The target was an adenylyltransferase/cytidyltransferase family protein from Bacillaceae: MNKIKTISQLKYIAEKEREKKHKIVLCHGCFDLLHIGHLRHLKAAKKFGDILIVTITKDEFVNKGKGRPAFTEKYRTEMLASLEIVDYVGINEWPSAVNSLYDIRPDYFVKGSDYRNRGEYTNPNIYKEEEVCANIGTIIKYTDELTSSSTKLINEYFTLQEI

The starting binder was a nanobody of 119 residues: QLQLVESGGGLVQPGGSLRLSCEASGFTSGIMSVGWYRQAPGKQRELVAFITSRGKTLYADSVKGRFTISRDNAKNTVYLQMNSLRPEDTAIYYCAADALIRGIYKEYWGKGTPVTVSS

This is the structural model for those sequences.
Amino acid sequence: MNKIKTISQLKYIAEKEREKKHKIVLCHGCFDLLHIGHLRHLKAAKKFGDILIVTITKDEFVNKGKGRPAFTEKYRTEMLASLEIVDYVGINEWPSAVNSLYDIRPDYFVKGSDYRNRGEYTNPNIYKEEEVCANIGTIIKYTDELTSSSTKLINEYFTLQEI
Amino acid sequence: QLQLVESGGGLVQPGGSLRLSCEASGFTSGIMSVGWYRQAPGKQRELVAFITSRGKTLYADSVKGRFTISRDNAKNTVYLQMNSLRPEDTAIYYCAADALIRGIYKEYWGKGTPVTVSS
């Protein structure tokens, strides 16, 4: 069984799952250096529906500085596909999730808590995603399960002084 | 025909002001968000200002406090008021809109309007 799909295949899968009256959840992100915070987020997201689809940021669109992403999009998808709670994984082919949202048309688009309390951004893609969700009837939800980030873990545990 | 047309560019002295307009024609509805971008010779195109359908705005750090984006939905027009202009603001300014037309999402771009800031 292969959980890794193209966006076109995810569109078809989503159409078939909707015919079954299943609720579709989409999560999108980098998911580099997968950790417990990602897992808790995905578990909380799964509770909103029947089918959890995760799309990851294509390598060329990851904007986390030199040496990131630590894992290629191929490896990041393989790691996510290994999670029991994730039904399908795809690579988002664009700088934002906008086109994937239009193709998949999930019932819920679930974001981590660091997106909930933001003021104005310098990145318009977040606002474009919100506009698309409003237009296609997708409900945006936020999780409060994120307790760490890859950067935080690196700074707290891989740069510690001994003694 | 669906079209974005920029106007209001030109030559201006440092410290001067210009008001750019982006008029959307052929759109009956479906325009969601609109942004102004600029590209100086030899540089990558960059975001200048952005406005959502609900009026939320975003500005590049280099233009905060000097530039103001606004929209008039009745006229299908988005404006960029540029005050306290500097030579480094010299660029071709492009309008871009995100639209959902008959269930199809597309990003539309204008052809650009040049702005030159010099003595």

The site was a largely helical surface. The binder's CDR2 loop lay against target Pro124, Tyr127 and their neighbours, CDR1 and CDR2 both met target Glu131, and CDR3 reached target Val98, Tyr102 and Lys128. Residues are numbered sequentially along each chain, not by an antibody scheme. All structures and effects on binding were computed, and are plausible estimates rather than measurements. Each step was made on, and compared with, the best design so far, called the baseline.

## Step 1: Lys56Arg/Ile104Leu

Lys56Arg/Ile104Leu raised predicted affinity and became the baseline. In CDR2, Arg56 rested on target Tyr127, as lysine had, and added a salt bridge to target Glu130. Leu104 in CDR3, like isoleucine, had no stable partner. Binder Met32 also gained contact with target Val132, and binder Thr52 a hydrogen bond to target Glu131. These additions may have helped, but neither mutation could be credited alone.

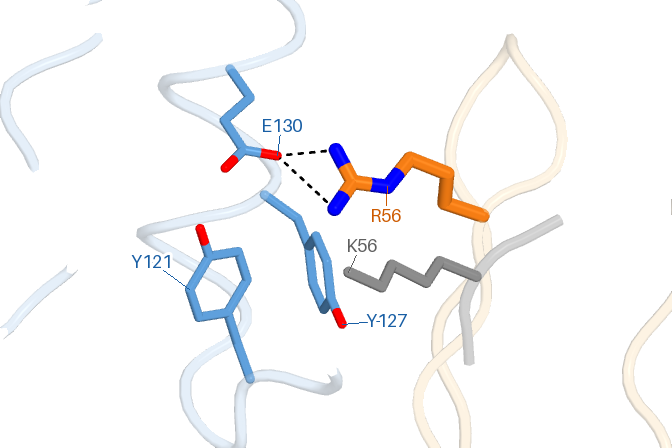
Lys56Arg near target Tyr127 and Glu130, with the old side chain in gray, the new one in orange and target residues in blue. The close-ups each come from a single predicted structure, whose polar contacts are dashed; the description keeps to bonds found in a majority of the models.

## Step 2: Leu58Thr/Gly103Arg

With Leu58Thr/Gly103Arg, the binder was predicted to hold the target less firmly, and the pair was dropped. Leu58 in CDR2 had covered target Tyr121, Thr122, Pro124 and Tyr127, whereas the smaller threonine reached only Tyr127. In CDR3, a glycine without steady contacts gave way to a positive charge near target Lys11. Lost packing or repulsion may have outweighed new contacts elsewhere.

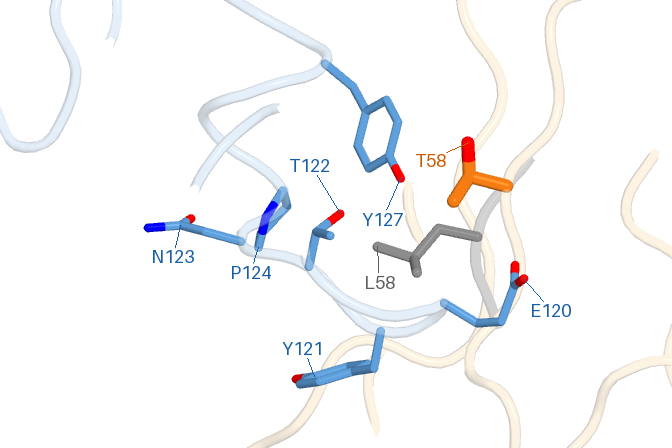
Leu58Thr beside target Tyr121, Thr122, Pro124 and Tyr127.

## Step 3: Leu100Asp/Gly103Asn

Under Leu100Asp/Gly103Asn, modelled affinity fell sharply, and the baseline stood. This CDR3 variant could not be placed reliably on the target. Binder Leu100 had lain against target Tyr102, an aromatic surface that a charged aspartate would suit poorly, although losing the flexible glycine could also have disturbed the loop.

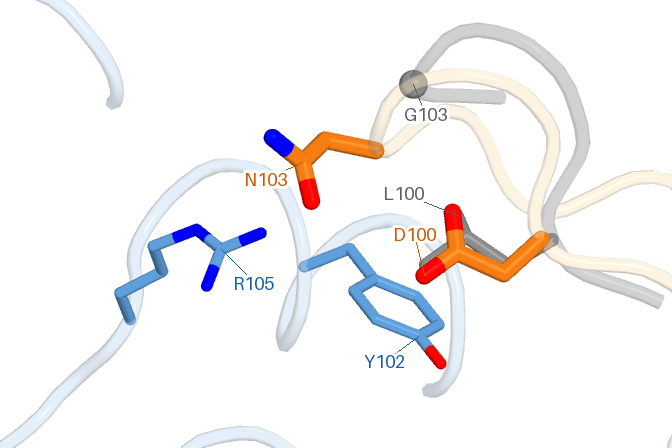
Leu100Asp/Gly103Asn with target Tyr102 and Arg105.

## Step 4: Thr52His/Leu58Tyr

Thr52His/Leu58Tyr seemed to hurt predicted binding severely and was discarded. Binder Thr52 had fitted against target Tyr127 and hydrogen-bonded to target Glu131, while binder Leu58 touched the same tyrosine. Two larger rings may have crowded this part of CDR2, but no dependable complex emerged to confirm it.

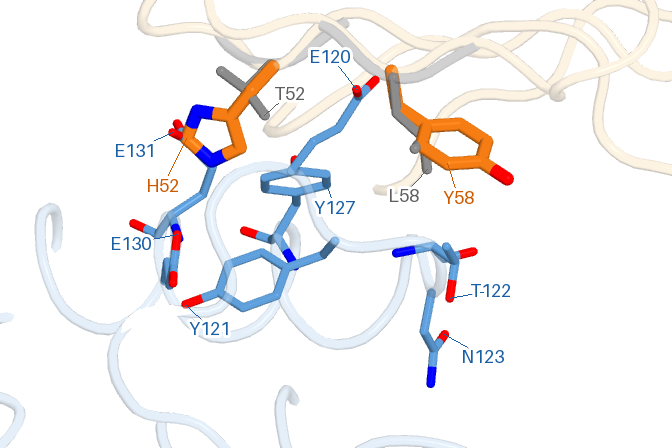
Thr52His/Leu58Tyr laid onto the earlier design's pose, near target Tyr121, Tyr127 and Glu131.

## Step 5: Ser53Asp/Asp98Pro

The Ser53Asp/Asp98Pro variant was computed to be a greatly impaired binder and was set aside. Its position on the target was uncertain. Ser53 in CDR2 had hydrogen-bonded to target Glu131, and Asp98 in CDR3 had formed a salt bridge with target Lys128. Aspartate might have repelled the glutamate, while proline could offer no ion pair and would constrain the backbone.

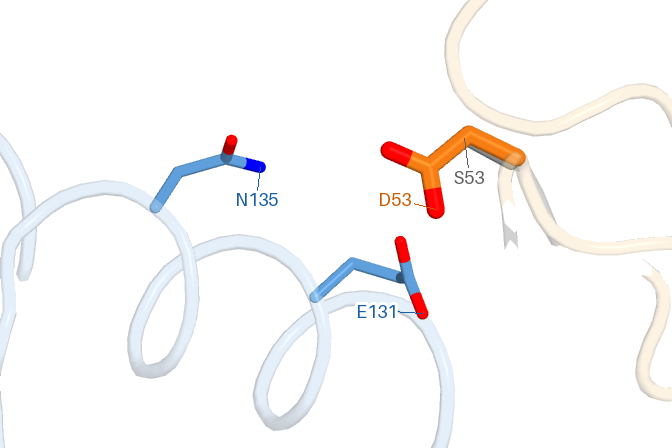
Ser53Asp laid onto the earlier design's pose, near target Glu131 and Asn135.

## Step 6: Leu58Phe

After Leu58Phe, expected affinity was essentially unchanged, so leucine stayed. The ring retained target Pro124 and Tyr127 but gave up Tyr121 and Thr122. The backbone of binder Gly103 gained a hydrogen bond to target Tyr102, while binder Glu107 lost its salt bridge to target Lys128. These changes apparently balanced.

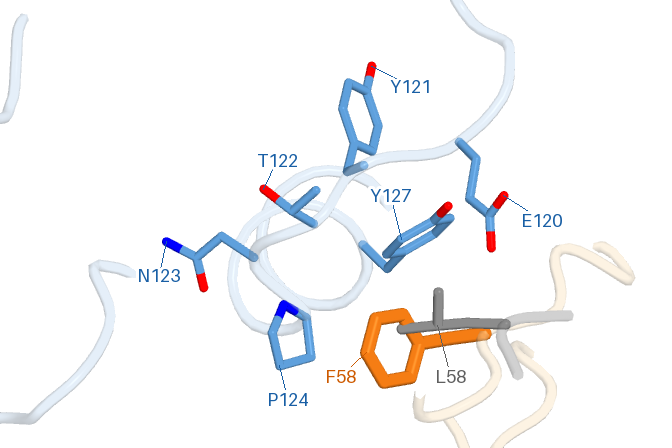
Leu58Phe beside target Tyr121, Thr122, Pro124 and Tyr127.

## Step 7: Arg56His

Arg56His lowered predicted affinity and was not kept. Histidine still lay against target Tyr127 and even hydrogen-bonded to it, but the salt bridge to target Glu130 disappeared, as did the bond from binder Thr52 to target Glu131. The short, rigid ring may have fitted less comfortably here despite its new hydrogen bond.

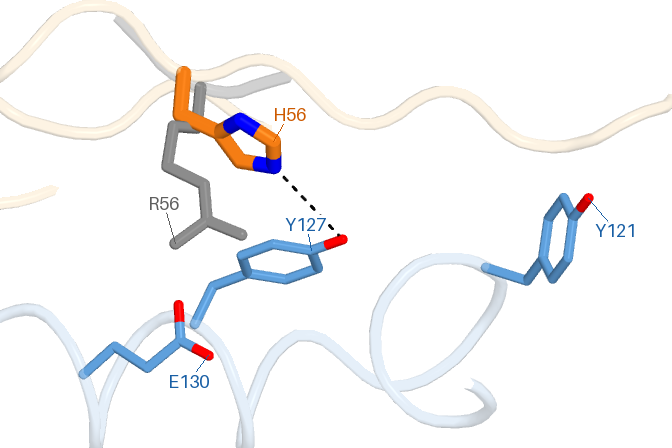
Arg56His near target Tyr121, Tyr127 and Glu130.

## Step 8: Arg56Gly

With Arg56Gly, the modelled binder held the target about as firmly, and arginine remained. Glycine made no lasting contact, and the contacts that binder Met32 and Thr52 had gained in step 1 vanished. A new hydrogen bond from binder Ser33 to target Glu131 perhaps compensated. The salt bridge to target Glu130 thus appeared dispensable, and its loss alone could not explain the histidine result.

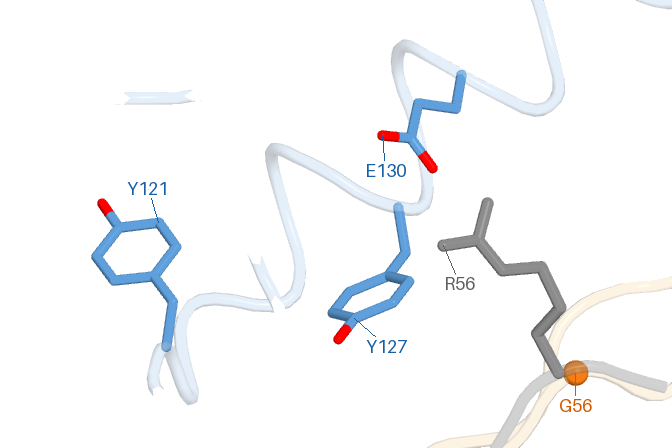
Arg56Gly near target Tyr121, Tyr127 and Glu130.

## Step 9: Asp98Phe

Under Asp98Phe, computed affinity rose greatly, giving a new baseline. Phenylalanine surrendered the salt bridge to target Lys128 but still packed against that residue and also reached target Val98. Further contacts formed between binder Met32 and target Lys128, binder Leu47 and target Thr122, and binder Leu104 and target Trp94.

Since this mutation came alone, the gain could be assigned to it. Valine and the hydrocarbon stem of lysine offer a nonpolar surface, which probably suited a ring better than a carboxylate that is costly to remove from water. Binder Glu107 remained available to pair with the lysine's charge.

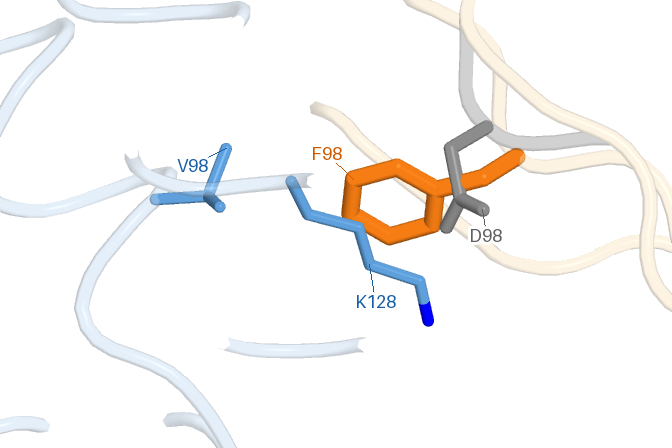
Asp98Phe beside target Val98 and Lys128.

## Step 10: Met32Leu/Lys106Arg

Met32Leu/Lys106Arg appeared to damage predicted binding badly and was rejected. Met32 in CDR1 had touched target Lys128, Glu131 and Val132, whereas Lys106 in CDR3 had no regular partner. The variant gave no trustworthy pose, and the contacts did not explain so large a loss from two conservative changes.

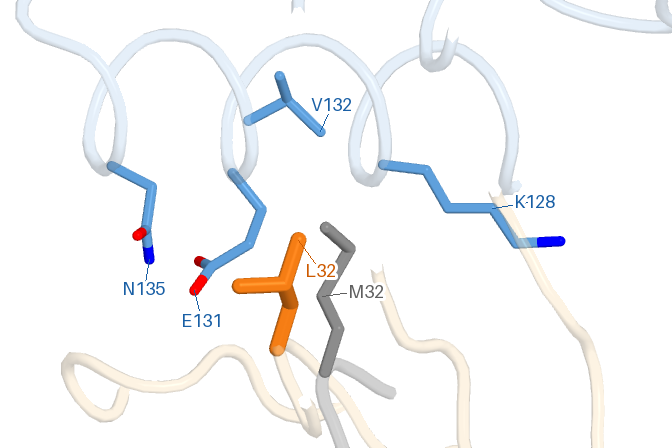
Met32Leu near target Lys128, Glu131 and Val132.

## Step 11: Thr52Ser/Tyr59Ser

For Thr52Ser/Tyr59Ser, the prediction was a much poorer binder, and the baseline was retained. No binding arrangement could be assigned with confidence. In CDR2, Thr52 had packed against target Glu131, while Tyr59 had only grazed target Thr122. Losing the threonine's methyl group may have loosened the interface, or the tyrosine may have supported the nanobody's own structure.

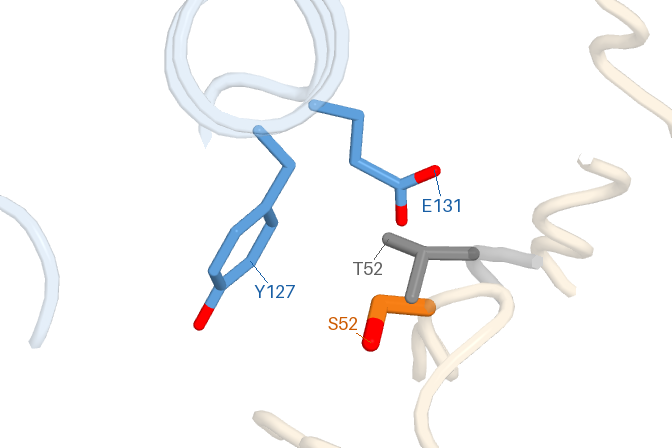
Thr52Ser beside target Tyr127 and Glu131.

## Step 12: Met32Leu/Ile101Arg

After Met32Leu/Ile101Arg, predicted affinity improved, and both mutations entered the baseline. Binder Leu32 kept target Glu131 and Val132 and exchanged Lys128 for Val98, plausibly a good match for a branched nonpolar side chain. Position 101 in CDR3 had no steady contact before or after, and binder Leu47 lost target Thr122. Neither mutation was isolated, but leucine was clearly tolerated, suggesting that the loss in step 10 involved Lys106Arg or that particular pairing.

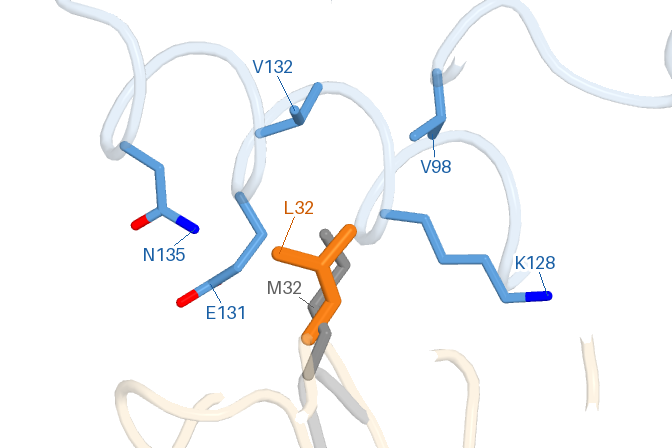
Met32Leu near target Val98, Lys128, Glu131 and Val132.

## Step 13: Arg54Leu/Arg56Tyr

Arg54Leu/Arg56Tyr lowered modelled affinity steeply and was dropped. Arg54 in CDR2 had engaged target Glu131 through packing, a salt bridge and a backbone hydrogen bond, and had also bonded to target Asn135. Leucine merely brushed Glu131. Binder Tyr56 retained target Tyr127 without the bridge to Glu130. Because position 56 had earlier tolerated glycine, the polar network of Arg54 seemed the likelier loss, although a ring at 56 could also have hurt.

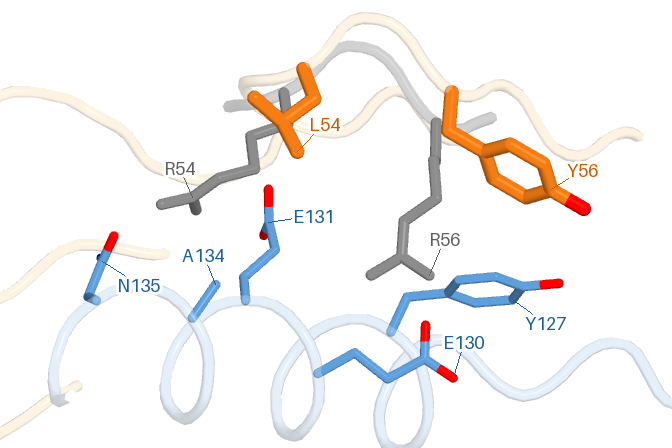
Arg54Leu/Arg56Tyr with target Tyr127, Glu130, Glu131 and Asn135.

## Step 14: Leu32Ser/Arg56Lys

With Leu32Ser/Arg56Lys, the binder was expected to grip less firmly, and the baseline stood. Lysine preserved the contacts with target Tyr127 and Glu130, but serine lost target Val98 and Val132 and scarcely reached Glu131. Binder Thr52 and Arg54 also lost some contact with that glutamate. Reduced nonpolar packing was a plausible cause, though lysine could have contributed.

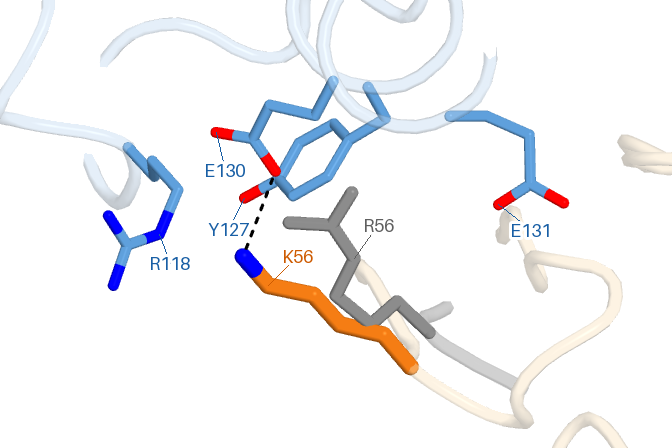
Arg56Lys near target Tyr127, Glu130 and Glu131.

## Step 15: Ser33Arg/Tyr105Phe

Under Ser33Arg/Tyr105Phe, predicted affinity dropped far below the baseline, and neither change was kept. The complex could not be modelled reliably. Tyr105 in CDR3 had contacted target Val98, Tyr102 and Val132, with a backbone hydrogen bond to Asn99, while Ser33 in CDR1 had lightly touched target Lys128. A bulky positive residue beside that lysine, or removal of the tyrosine hydroxyl, could have been responsible.

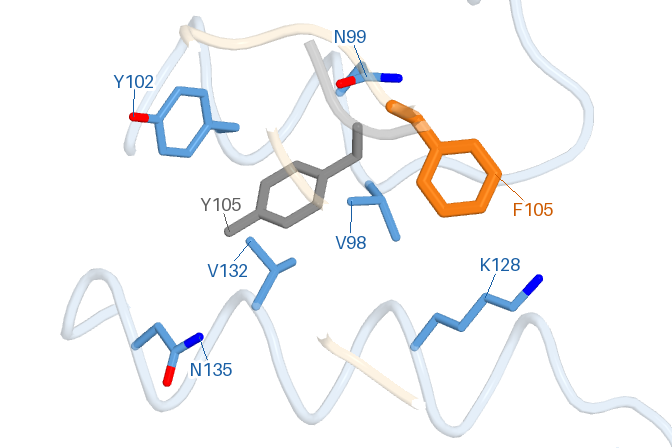
Tyr105Phe laid onto the earlier design's pose, near target Val98, Asn99, Tyr102 and Val132.

## Step 16: Thr57Tyr/Leu58Trp

Thr57Tyr/Leu58Trp seemed neutral for computed binding and was not adopted. Binder position 57 only skimmed target Tyr127 with either residue. Tryptophan kept target Pro124 and Tyr127, lost Thr122 and hydrogen-bonded to the backbone of Tyr121. Binder Lys64 gained a salt bridge to target Glu120, while binder Phe50 lost target Lys128. As in step 6, a larger ring apparently traded contacts without net benefit.

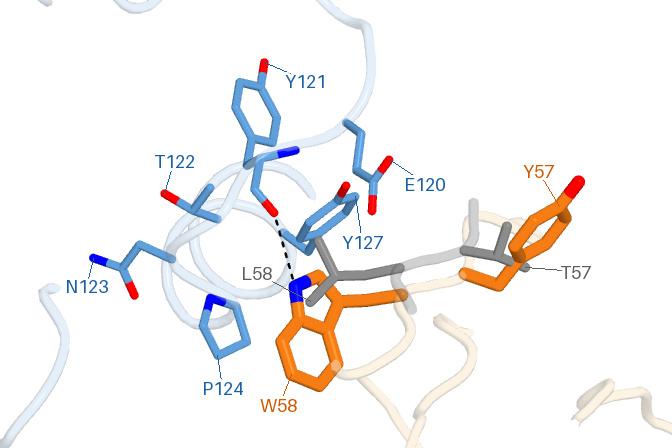
Thr57Tyr/Leu58Trp beside target Glu120, Tyr121, Pro124 and Tyr127.

## Step 17: Arg56Lys/Phe98Leu

The Arg56Lys/Phe98Leu variant was predicted to be a weaker binder and was discarded. Lysine again retained target Tyr127 and Glu130, while leucine touched target Lys128 but no longer Val98. Binder Leu32 lost target Val132, and binder Arg54 its backbone hydrogen bond to target Glu131. Leucine may have been too small to replace the ring, although the two mutations were not separated.

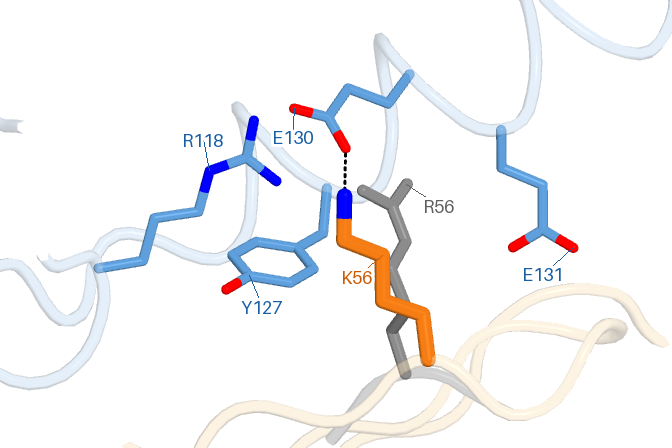
Arg56Lys with target Arg118, Tyr127, Glu130 and Glu131.

## What the predictions favored

The best design, from step 12, carried Met32Leu/Lys56Arg/Asp98Phe/Ile101Arg/Ile104Leu and was predicted to bind far better than the start, with a confidently modelled interface: QLQLVESGGGLVQPGGSLRLSCEASGFTSGILSVGWYRQAPGKQRELVAFITSRGRTLYADSVKGRFTISRDNAKNTVYLQMNSLRPEDTAIYYCAAFALRRGLYKEYWGKGTPVTVSS

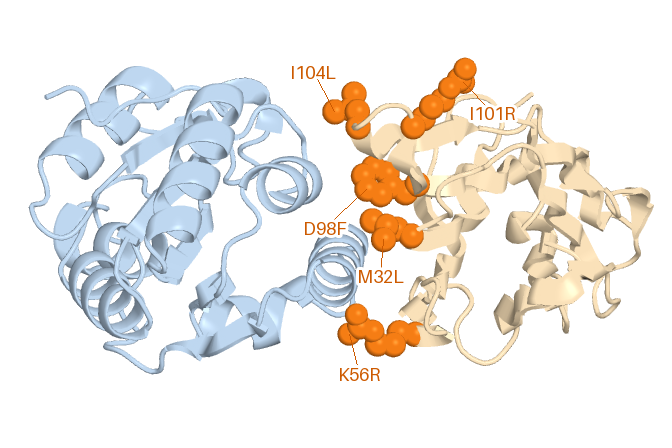
The whole final complex, with the target in pale blue, the binder in pale orange and side chains that differ from the start as orange spheres.

The predictions favored nonpolar coverage of target Val98, Tyr102, Val132 and the stem of Lys128. The clearest preference was for phenylalanine over aspartate at binder position 98. Binder Leu32, Leu100 and Tyr105 completed this patch, although the evidence for them came from paired mutations. Nearby, binder Leu104 met target Trp94, and binder Glu107 paired with target Lys128.

Around target Glu131 and Asn135, the favored partners were polar: small hydrogen-bond donors at binder positions 52 and 53, and arginine at 54. Target Pro124 and Tyr127 were covered by binder Phe50 and a sizeable hydrophobic residue at 58, where leucine sufficed. At 56, arginine and glycine fared similarly, and histidine worse.

The predictions argued against variants that shrank the nonpolar side chains at 32, 58 or 98, introduced acids at 53 or 100, replaced Thr52 or Arg54, or put arginine near a target lysine, though each caution rested on combined mutations. Overall, they favored a binder that filled the nonpolar patch, even at the cost of a salt bridge, while preserving the polar network around target Glu131.